# Reading a Nanobody Interface on a HicA-Family Toxin

The target is a bacterial addiction module toxin of the HicA family, possibly a single domain of it. HicA proteins are the toxin halves of toxin–antitoxin pairs.

Target sequence: MHKLKPLKPEKIVGALKKLGFTLVRQSGSHAVYRHSDGRWTTVSIHKGKDVSKGVLRKILKDVGLNMEGFKKYL

The site combines strand residues (Arg25, Val32, Arg34, Gly38, Arg39, Trp40, Thr41), helix residues (Lys58, Lys61, Asp62, Val63) and loop residues (Ser36, Asp37, Gly64, Leu65, Asn66). It is rich in positive charge, with two acids, Asp37 and Asp62, and one broad aromatic surface, Trp40.

The binder is a nanobody, numbered sequentially from its first residue.

Starting binder sequence: QVQLQESGGGLVQAGGSLRLTCALSERISSSYYLGWFRQPPGKEREFVASLRVRDDSTHYTDSVKGRFTISRDNAENTLYLQMNSLKTEDTAVYYCAALRLNRPLGGGYEIYWGQGTQVTVSS

Computed backbone of the complex, before any changes:
Amino acid sequence: MHKLKPLKPEKIVGALKKLGFTLVRQSGSHAVYRHSDGRWTTVSIHKGKDVSKGVLRKILKDVGLNMEGFKKYL
Amino acid sequence: QVQLQESGGGLVQAGGSLRLTCALSERISSSYYLGWFRQPPGKEREFVASLRVRDDSTHYTDSVKGRFTISRDNAENTLYLQMNSLKTEDTAVYYCAALRLNRPLGGGYEIYWGQGTQVTVSS
């Protein structure tokens, strides 16, 4: 069906930037991205690893998109 | 649909404290962010603090960290901004806002704004 292949953190960050989010803090593997309207999310960056489906699902909840809408920014 | 009304603004000396209150017209769901924004004189409205209703986590702009606290009382449908150690730079009209996330079919959101309350910090 509509299978999402694994995504590197850079792809997710790129999509967040297109959506208007900017980096406002990074602490170790955790980067916080914020939109001027008050939304924010955290992207966990682990060297050499794809972002898990669970982490991606959390990010989508934080920003108010489903996967179909998010794919438009990938 | 959601209506918001701020109160608690006023004139205060630098170093003082104020607590802003925002009454919401209805109970809100976990698909919302609640926030405080401010418009300083002659400037655009800017982000101050937000609360993600899904998990009650909070986020602040750097200039207010450690001085301001956003919180809510779900039973009273009320959002608060506790402002301590106020500076003249905090002078602004303060707005509360509710941002509704709309996930089902590709995103989107609605923002509902209050009317604003004036905060003036004198030296």

In its modelled complex, CDR1 and CDR2 cover Gly38, Trp40 and Asp62, while CDR3 reaches Asp37, Arg39 and the loop at Gly64. Every structure and binding effect described here is computed, not measured in a laboratory. Each trial alters the best design so far, called the template.

## Trial 1: CDR1 and CDR3

The changes are isoleucine 28 to proline, asparagine 102 to aspartate, arginine 103 to glycine and glycine 106 to serine. In the template, binder Arg103 lies against target Lys61 and Gly64 and hydrogen-bonds to the backbone of Leu65. Asn102 and Gly106 make only marginal contacts, and Ile28 none.

The binder bearing these changes is predicted to engage the target about as tightly as the template does, so the template stays. None of the four new residues holds a steady contact, which suggests that those of Arg103 contribute little.

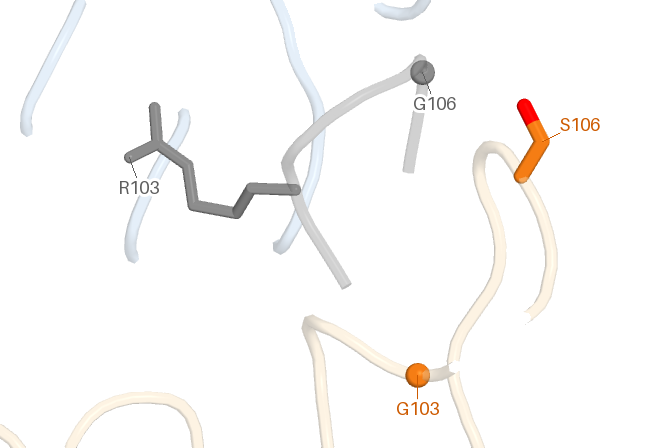
Arginine 103 to glycine and glycine 106 to serine, with old side chains gray and new ones orange; no target residue, which would be blue, is close enough to be drawn. Each close-up shows one of several predicted models, with close polar atoms joined by dashes; the text goes by what most predictions agree on, which may be fewer bonds.

## Trial 2: CDR2 and CDR3

The changes are arginine 52 to methionine, arginine 54 to tyrosine, serine 57 to methionine and arginine 103 to valine. Arg52 and Arg54 both form salt bridges with target Asp62. Arg52 also meets Trp40, Arg54 lies on Lys61, and Ser57 touches Trp40. Arg103 contacts the Lys61–Leu65 stretch.

With these changes, the binder is predicted to bind the target far more loosely, and the template is kept. The model gives no reliable placement for the variant. Losing two positive charges opposite Asp62 is a likely contributor, though the changes are not separated.

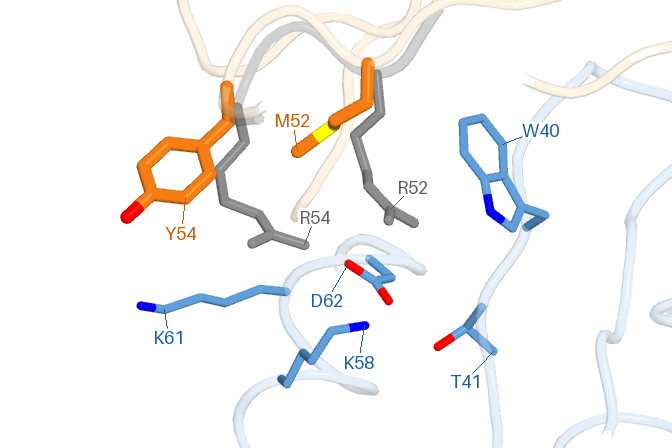
Arginine 52 to methionine and arginine 54 to tyrosine, laid onto the earlier pose near target Trp40, Lys58, Lys61 and Asp62.

## Trial 3: CDR2 and CDR3

The changes are serine 50 to isoleucine, leucine 51 to glutamine and glycine 108 to serine. Ser50 sits against target Gly38 and hydrogen-bonds to its backbone. Leu51 has no steady contact, and Gly108 only grazes Gly64.

The triple variant's affinity for the target is estimated to be far lower than that of the template, which remains in place. No trustworthy pose emerges. Isoleucine is bulkier than serine and cannot make its side-chain hydrogen bond, a plausible cause within this group.

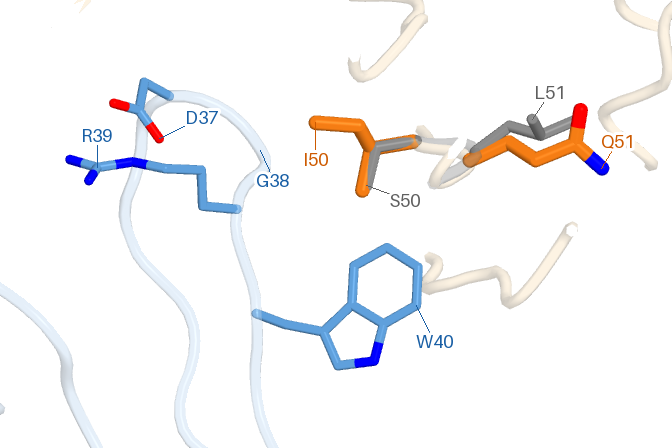
Serine 50 to isoleucine and leucine 51 to glutamine, laid onto the earlier pose near target Asp37, Gly38, Arg39 and Trp40.

## Trial 4: CDR3

The single change is arginine 103 to lysine. The arginine touches target Lys61 and Gly64 and hydrogen-bonds to the backbone of Leu65.

As for this change, the binder is predicted to end up binding about as well as before, and the template is unchanged. Lys103 makes no steady contact. The arginine's contacts again appear dispensable.

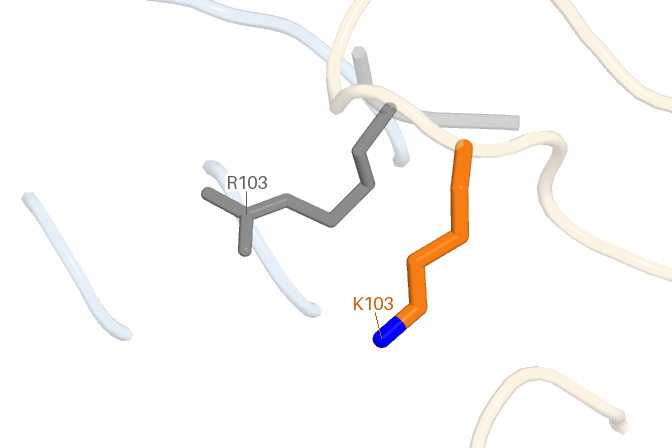
Arginine 103 to lysine; no target residue is close enough to be drawn.

## Trial 5: CDR3

The single change is glutamate 110 to histidine, at a position with no steady target contact.

Owing to this change, the complex is predicted to strengthen, and the variant becomes the template. His110 does not touch the target either, so the contacts leave the gain unexplained.

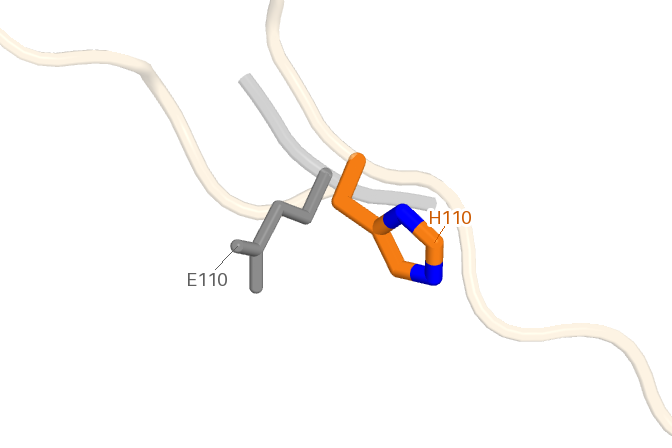
Glutamate 110 to histidine; no target residue is close enough to be drawn.

## Trial 6: all three CDRs

The changes are tyrosine 32 to phenylalanine, serine 57 to aspartate, proline 104 to asparagine and tyrosine 109 to methionine. Tyr32 has no steady contact, Ser57 lies on target Trp40, and Pro104 brushes Asn66. Tyr109 rests on Asp37 and Arg39 and hydrogen-bonds to Asp37.

The binder bearing these changes is predicted to engage the target more tightly than the template does, and it becomes the new template. Asp57 still meets Trp40, while Met109 keeps only Arg39. The backbone of Arg103 gains a hydrogen bond to Asn66. An added acid may suit this positively charged site, but the gain belongs to the group.

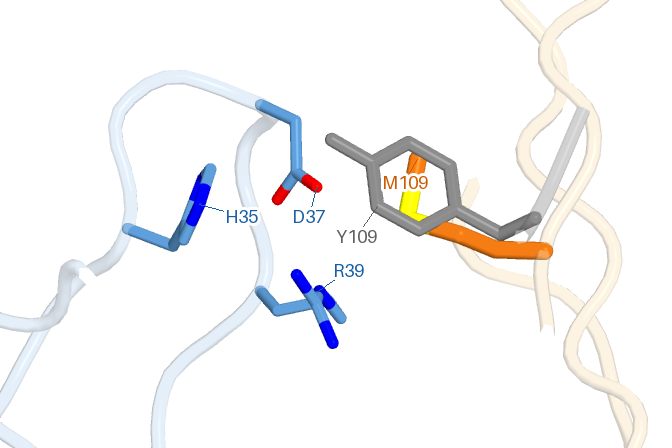
Tyrosine 109 to methionine, near target His35, Asp37 and Arg39.

## Trial 7: CDR1 and CDR3

The changes are tyrosine 33 to threonine, leucine 101 to valine, arginine 103 to leucine and leucine 105 to proline. Tyr33 covers target Arg39, Trp40 and Asp62 and hydrogen-bonds to the backbones of the last two. Leu101 lies on Arg39 and Gly64, Arg103 reaches Lys61 through Asn66, and Leu105 lightly meets Asn66.

With these changes, the binder is predicted to bind the target far more loosely; the template stands. Its placement cannot be modelled with confidence. Replacing an aromatic ring with small threonine probably costs contact area, though three other changes accompany it.

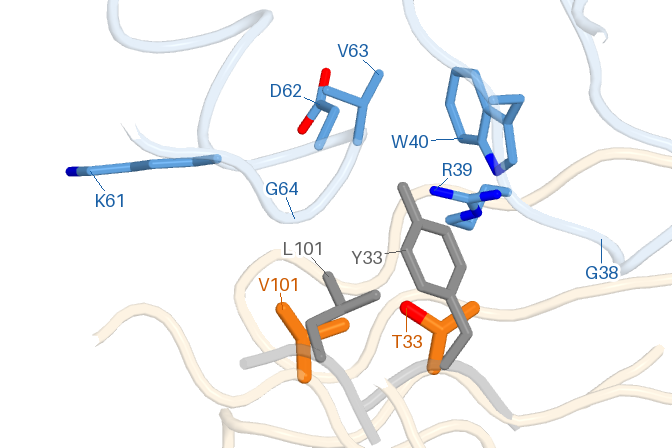
Tyrosine 33 to threonine and leucine 101 to valine, laid onto the earlier pose near target Arg39, Trp40, Asp62 and Gly64.

## Trial 8: CDR2

The single change is arginine 52 to tyrosine. The arginine forms a salt bridge with target Asp62, lies on Trp40 and hydrogen-bonds to its backbone, despite having Lys58 nearby.

The variant's affinity for the target is estimated to be far lower than that of the template, which is retained. The predicted complex has no dependable arrangement. Tyrosine is aromatic but uncharged, so it cannot replace the salt bridge; here the loss traces to this position alone.

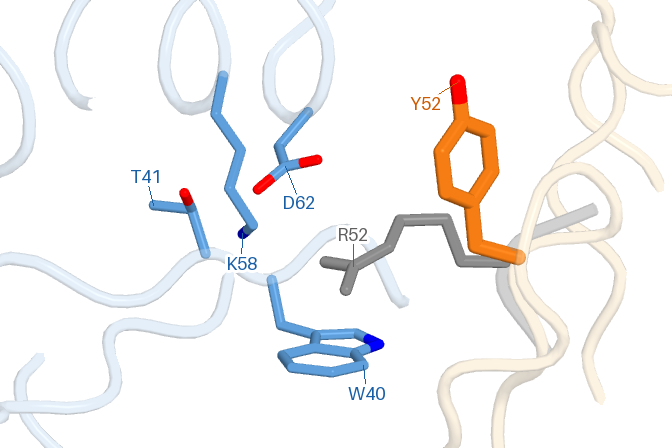
Arginine 52 to tyrosine, laid onto the earlier pose near target Trp40, Thr41, Lys58 and Asp62.

## Trial 9: CDR3

The single change is isoleucine 111 to glycine. The isoleucine makes slight contact with target Asp37.

As for this change, the binder is predicted to end up binding about as well as before, so the template does not move. Gly111 has no steady contact, and there was probably little to lose.

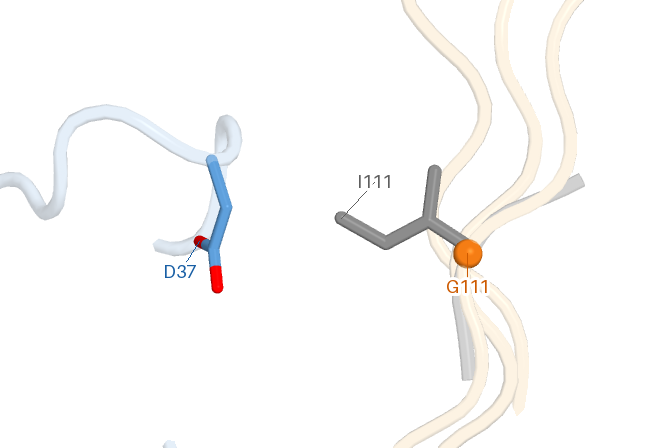
Isoleucine 111 to glycine, near target Asp37.

## Trial 10: CDR2 and CDR3

The changes are aspartate 56 to glycine, aspartate 57 to serine and glycine 107 to glutamate. Asp56 has no steady contact, Asp57 lies on target Trp40, and Gly107 grazes Gly64 and Leu65.

Owing to these changes, the complex is predicted to weaken, and the template is kept. Ser57 still meets Trp40, and Glu107 gains contact with Leu65 and Tyr73, including a hydrogen bond to Tyr73. Elsewhere, Tyr33 loses its packing against Asp62, and Arg103 its hydrogen bond to the Leu65 backbone. Removing two acids near a positive surface may contribute.

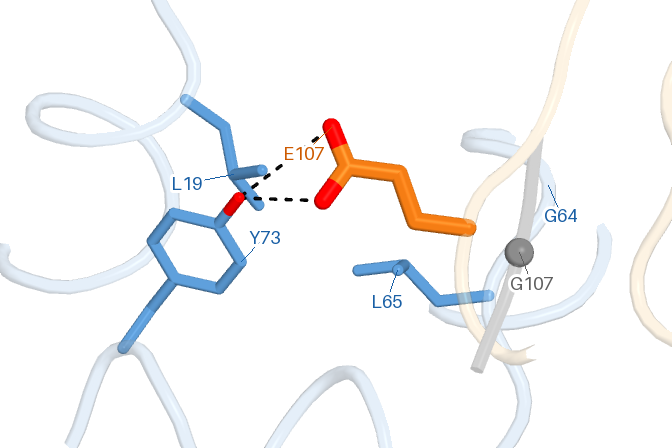
Glycine 107 to glutamate, near target Leu19, Gly64, Leu65 and Tyr73.

## Trial 11: CDR2 and CDR3

The changes are arginine 52 to lysine, asparagine 102 to lysine and glycine 107 to serine. Arg52 holds Trp40 and Asp62 of the target as before; Asn102 and Gly107 sit at the edge of the Gly64 loop.

The binder bearing these changes is predicted to engage the target less tightly than the template does, and the template stays. Lys52 retains its predecessor's contacts, consistent with its positive charge. Lys102 has only faint contacts and Ser107 none, while Arg103 loses Lys61 and the Leu65 backbone. The source of the loss cannot be assigned.

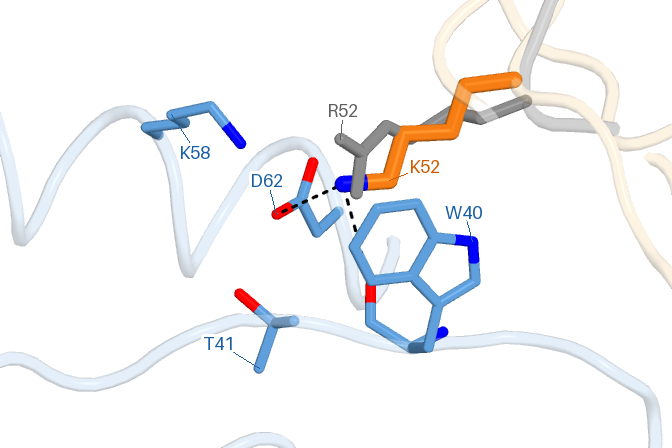
Arginine 52 to lysine, near target Trp40, Thr41, Lys58 and Asp62.

## Trial 12: CDR2 and CDR3

The changes are arginine 52 to asparagine, histidine 59 to tryptophan and leucine 101 to histidine. Arg52 bridges to target Asp62, His59 lies on Arg34 and Trp40 and hydrogen-bonds to Arg34, and Leu101 covers Arg39 and Gly64.

With these changes, the binder is predicted to bind the target far more loosely, leaving the template in place. No convincing pose is found. Asparagine has no charge to pair with Asp62, a likely part of the problem.

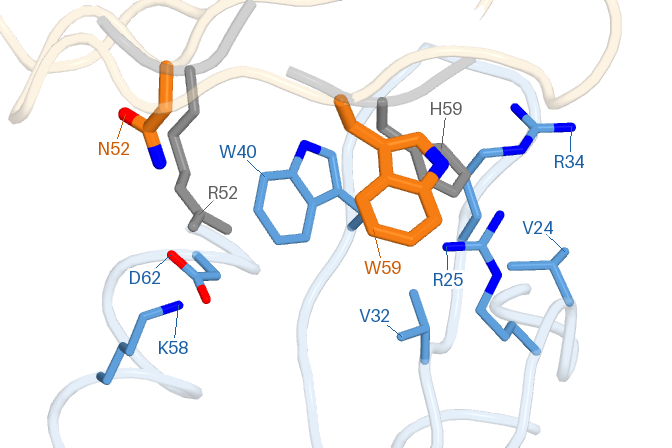
Histidine 59 to tryptophan and arginine 52 to asparagine, near target Arg34, Trp40, Lys58 and Asp62.

## Trial 13: all three CDRs

The changes are serine 31 to leucine, histidine 59 to leucine and glycine 107 to glutamate. Ser31 has no steady contact, His59 meets target Arg34 and Trp40, and Gly107 skims Gly64 and Leu65.

The triple variant's affinity for the target is estimated to be higher than that of the template, and it takes over as template. Leu59 keeps Arg34 and Trp40 and adds Val32, where a nonpolar side chain plausibly fits. Leu31 and Glu107 make no steady contact. Phe32 now reaches Arg39, Val63 and Gly64, while Leu101 gives up Arg39 and Arg103 its packing on Lys61 and Gly64. The changes share the credit.

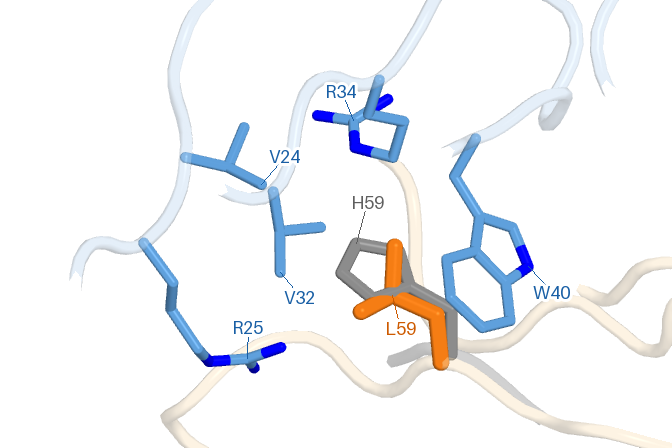
Histidine 59 to leucine, near target Arg25, Val32, Arg34 and Trp40.

## Trial 14: all three CDRs

The changes are phenylalanine 32 to valine, aspartate 57 to serine, leucine 99 to tyrosine and leucine 105 to histidine. Phe32 lies on target Arg39, Val63 and Gly64; Asp57 on Trp40; Leu99 on Asp37 and Arg39; and Leu105 on Gly64, Leu65 and Asn66.

As for these changes, the binder is predicted to end up binding far worse, and the template holds. Val32 merely nears Lys61, and His105 has weaker contacts. Ser57 keeps Trp40, and Tyr99 even adds a hydrogen bond to the Asp37 backbone. Valine's smaller size may explain the lost CDR1 contacts, but not necessarily the whole result.

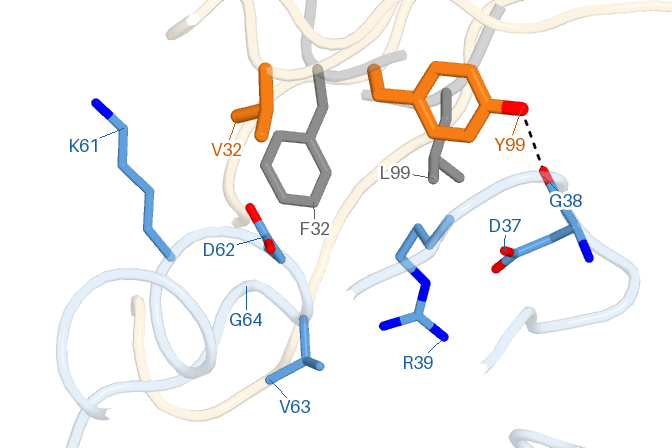
Leucine 99 to tyrosine and phenylalanine 32 to valine, near target Asp37, Arg39, Val63 and Gly64.

## Trial 15: CDR1 and CDR3

The changes are tyrosine 33 to tryptophan, leucine 105 to glutamate and isoleucine 111 to valine. Tyr33 spans target Arg39, Trp40 and Asp62, Leu105 covers Gly64 to Asn66, and Ile111 touches Asp37.

Owing to these changes, the complex is predicted to weaken greatly, so the template is retained. Trp33 shifts to Asp37, Gly38 and Arg39, and Ser50 loses Gly38. Glu105 has no steady contact; Val111 keeps Asp37. Tryptophan's larger size may displace its neighbors, though the trial does not isolate it.

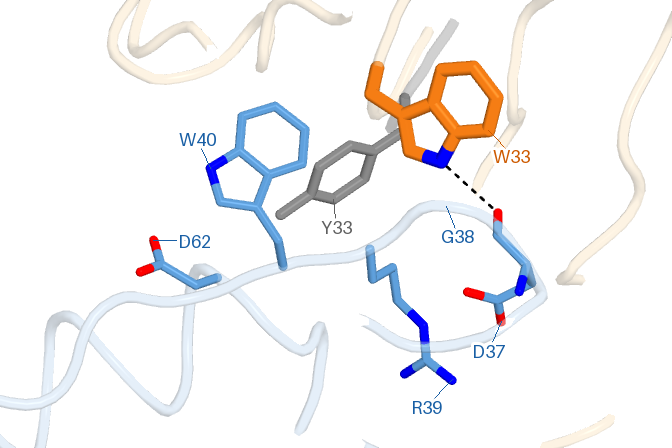
Tyrosine 33 to tryptophan, near target Asp37, Gly38, Arg39, Trp40 and Asp62.

## Trial 16: all three CDRs

The changes are tyrosine 33 to phenylalanine, aspartate 57 to isoleucine, leucine 59 to isoleucine and leucine 99 to arginine. Tyr33 hydrogen-bonds to the backbones of target Trp40 and Asp62. Asp57 lies on Trp40, Leu59 on Val32, Arg34 and Trp40, and Leu99 on Asp37 and Arg39.

The binder bearing these changes is predicted to engage the target far less tightly than the template does; the template remains. Phe33, lacking a hydroxyl, makes neither hydrogen bond and loses Asp62. Ile57 keeps Trp40, Ile59 loses Val32, and Arg99 pairs with Asp37 but crowds Arg39 with like charge. The shares of blame are unknown.

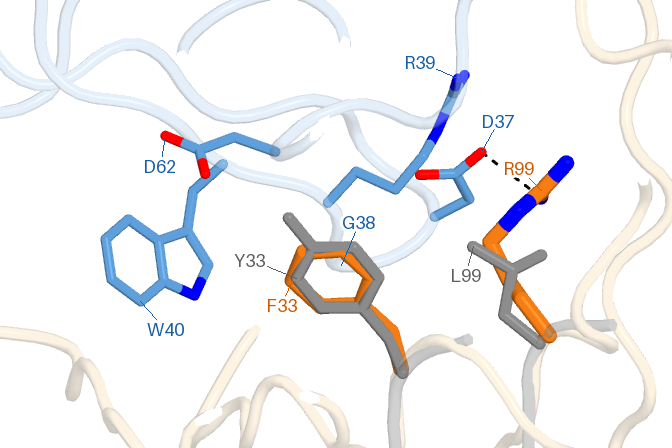
Tyrosine 33 to phenylalanine and leucine 99 to arginine, near target Asp37, Arg39, Trp40 and Asp62.

## Trial 17: CDR3

The single change is leucine 101 to histidine. The leucine now rests only on target Gly64.

With this change, the binder is predicted to bind the target much like the template, which is not replaced. His101 also rests on Gly64, so the side chain's identity seems to matter little here.

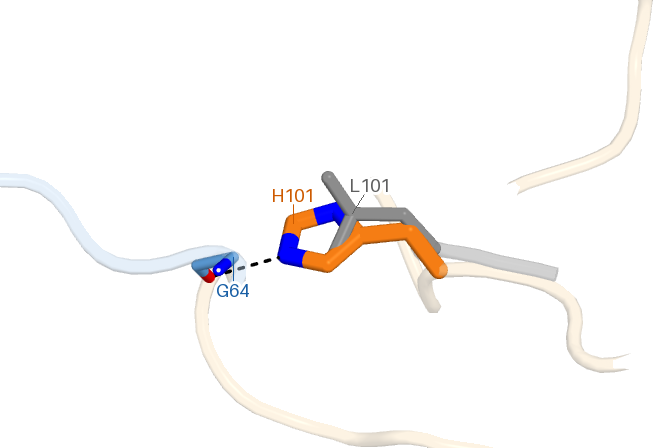
Leucine 101 to histidine, near target Gly64.

## Trial 18: CDR2

The single change is serine 50 to arginine. The serine lies against target Gly38 and hydrogen-bonds to its backbone.

The variant's affinity for the target is estimated to be far lower than that of the template, which stays. The model cannot settle on a pose. A long, charged side chain probably does not fit where a small one sat.

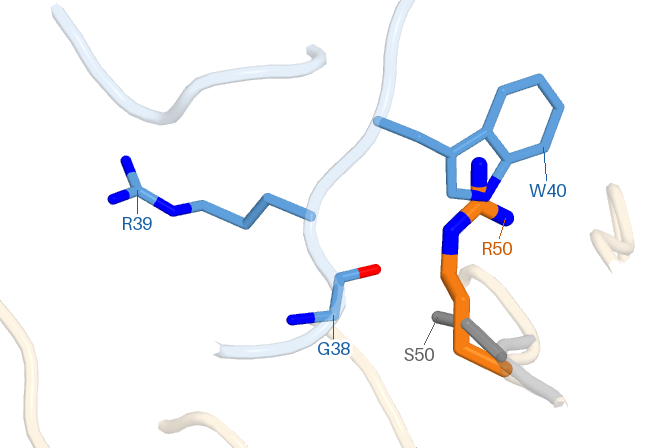
Serine 50 to arginine, laid onto the earlier pose near target Gly38, Arg39 and Trp40.

## Trial 19: all three CDRs

The changes are tyrosine 33 to glycine, leucine 59 to histidine and leucine 99 to arginine. Tyr33 covers target Arg39, Trp40 and Asp62, Leu59 covers Val32, Arg34 and Trp40, and Leu99 covers Asp37 and Arg39.

As for these changes, the binder is predicted to end up binding far worse, and the template is unchanged. Its pose is unresolved. Glycine has no side chain to replace the tyrosine's contacts, a likely but unisolated cause.

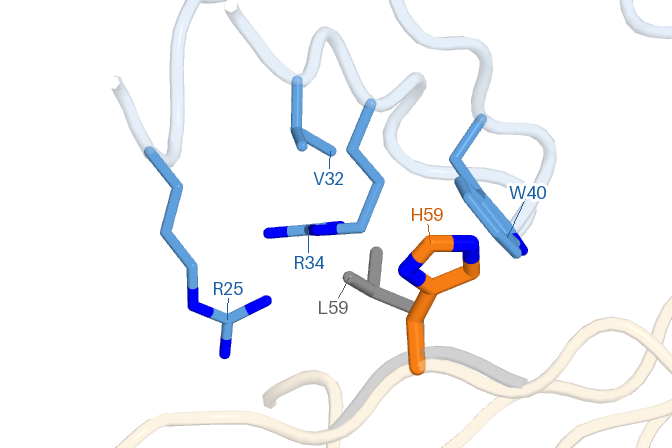
Leucine 59 to histidine, laid onto the earlier pose near target Arg25, Val32, Arg34 and Trp40.

## The best design

The design from trial 13 is the overall best, and is predicted to bind far more tightly than the starting binder.

Best binder sequence: QVQLQESGGGLVQAGGSLRLTCALSERISSLFYLGWFRQPPGKEREFVASLRVRDDDTLYTDSVKGRFTISRDNAENTLYLQMNSLKTEDTAVYYCAALRLNRNLGEGMHIYWGQGTQVTVSS

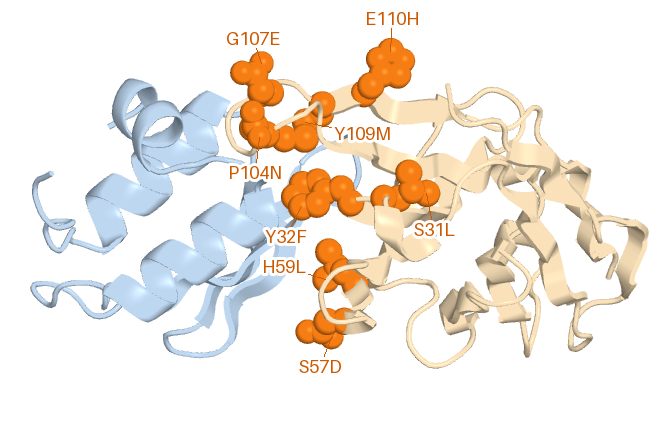
The whole complex, with the target pale blue, the binder pale orange and the side chains that differ from the start shown as orange spheres.

## What this target wants from a binder

The predictions favor a positive charge at position 52, facing target Asp62 beside Trp40. Tyrosine alone there is costly; lysine keeps the contacts but appears only in a weaker group. Arg54 also pairs with Asp62, though its one replacement was not isolated.

Position 50 favors a small, polar side chain against Gly38. Arginine alone is strongly disfavored, and isoleucine falls in a losing group. Position 33 favors tyrosine, with its ring and hydrogen bonds: threonine, tryptophan, phenylalanine and glycine all sit in much weaker designs, always with other changes.

Around these, the predictions favor nonpolar side chains: phenylalanine at 32, and leucine at 59, 99 and 105. Aspartate at 57 accompanies the better designs. This support is softer, because none of these positions was tested alone.

Positions 101, 103 and 111 look tolerant, since single changes there alter little. Position 110 favors histidine over glutamate for reasons the contacts do not show. Above all, avoid bulk at 50 and loss of charge at 52, and do not judge a change by its new contacts alone: several weaker designs gained some.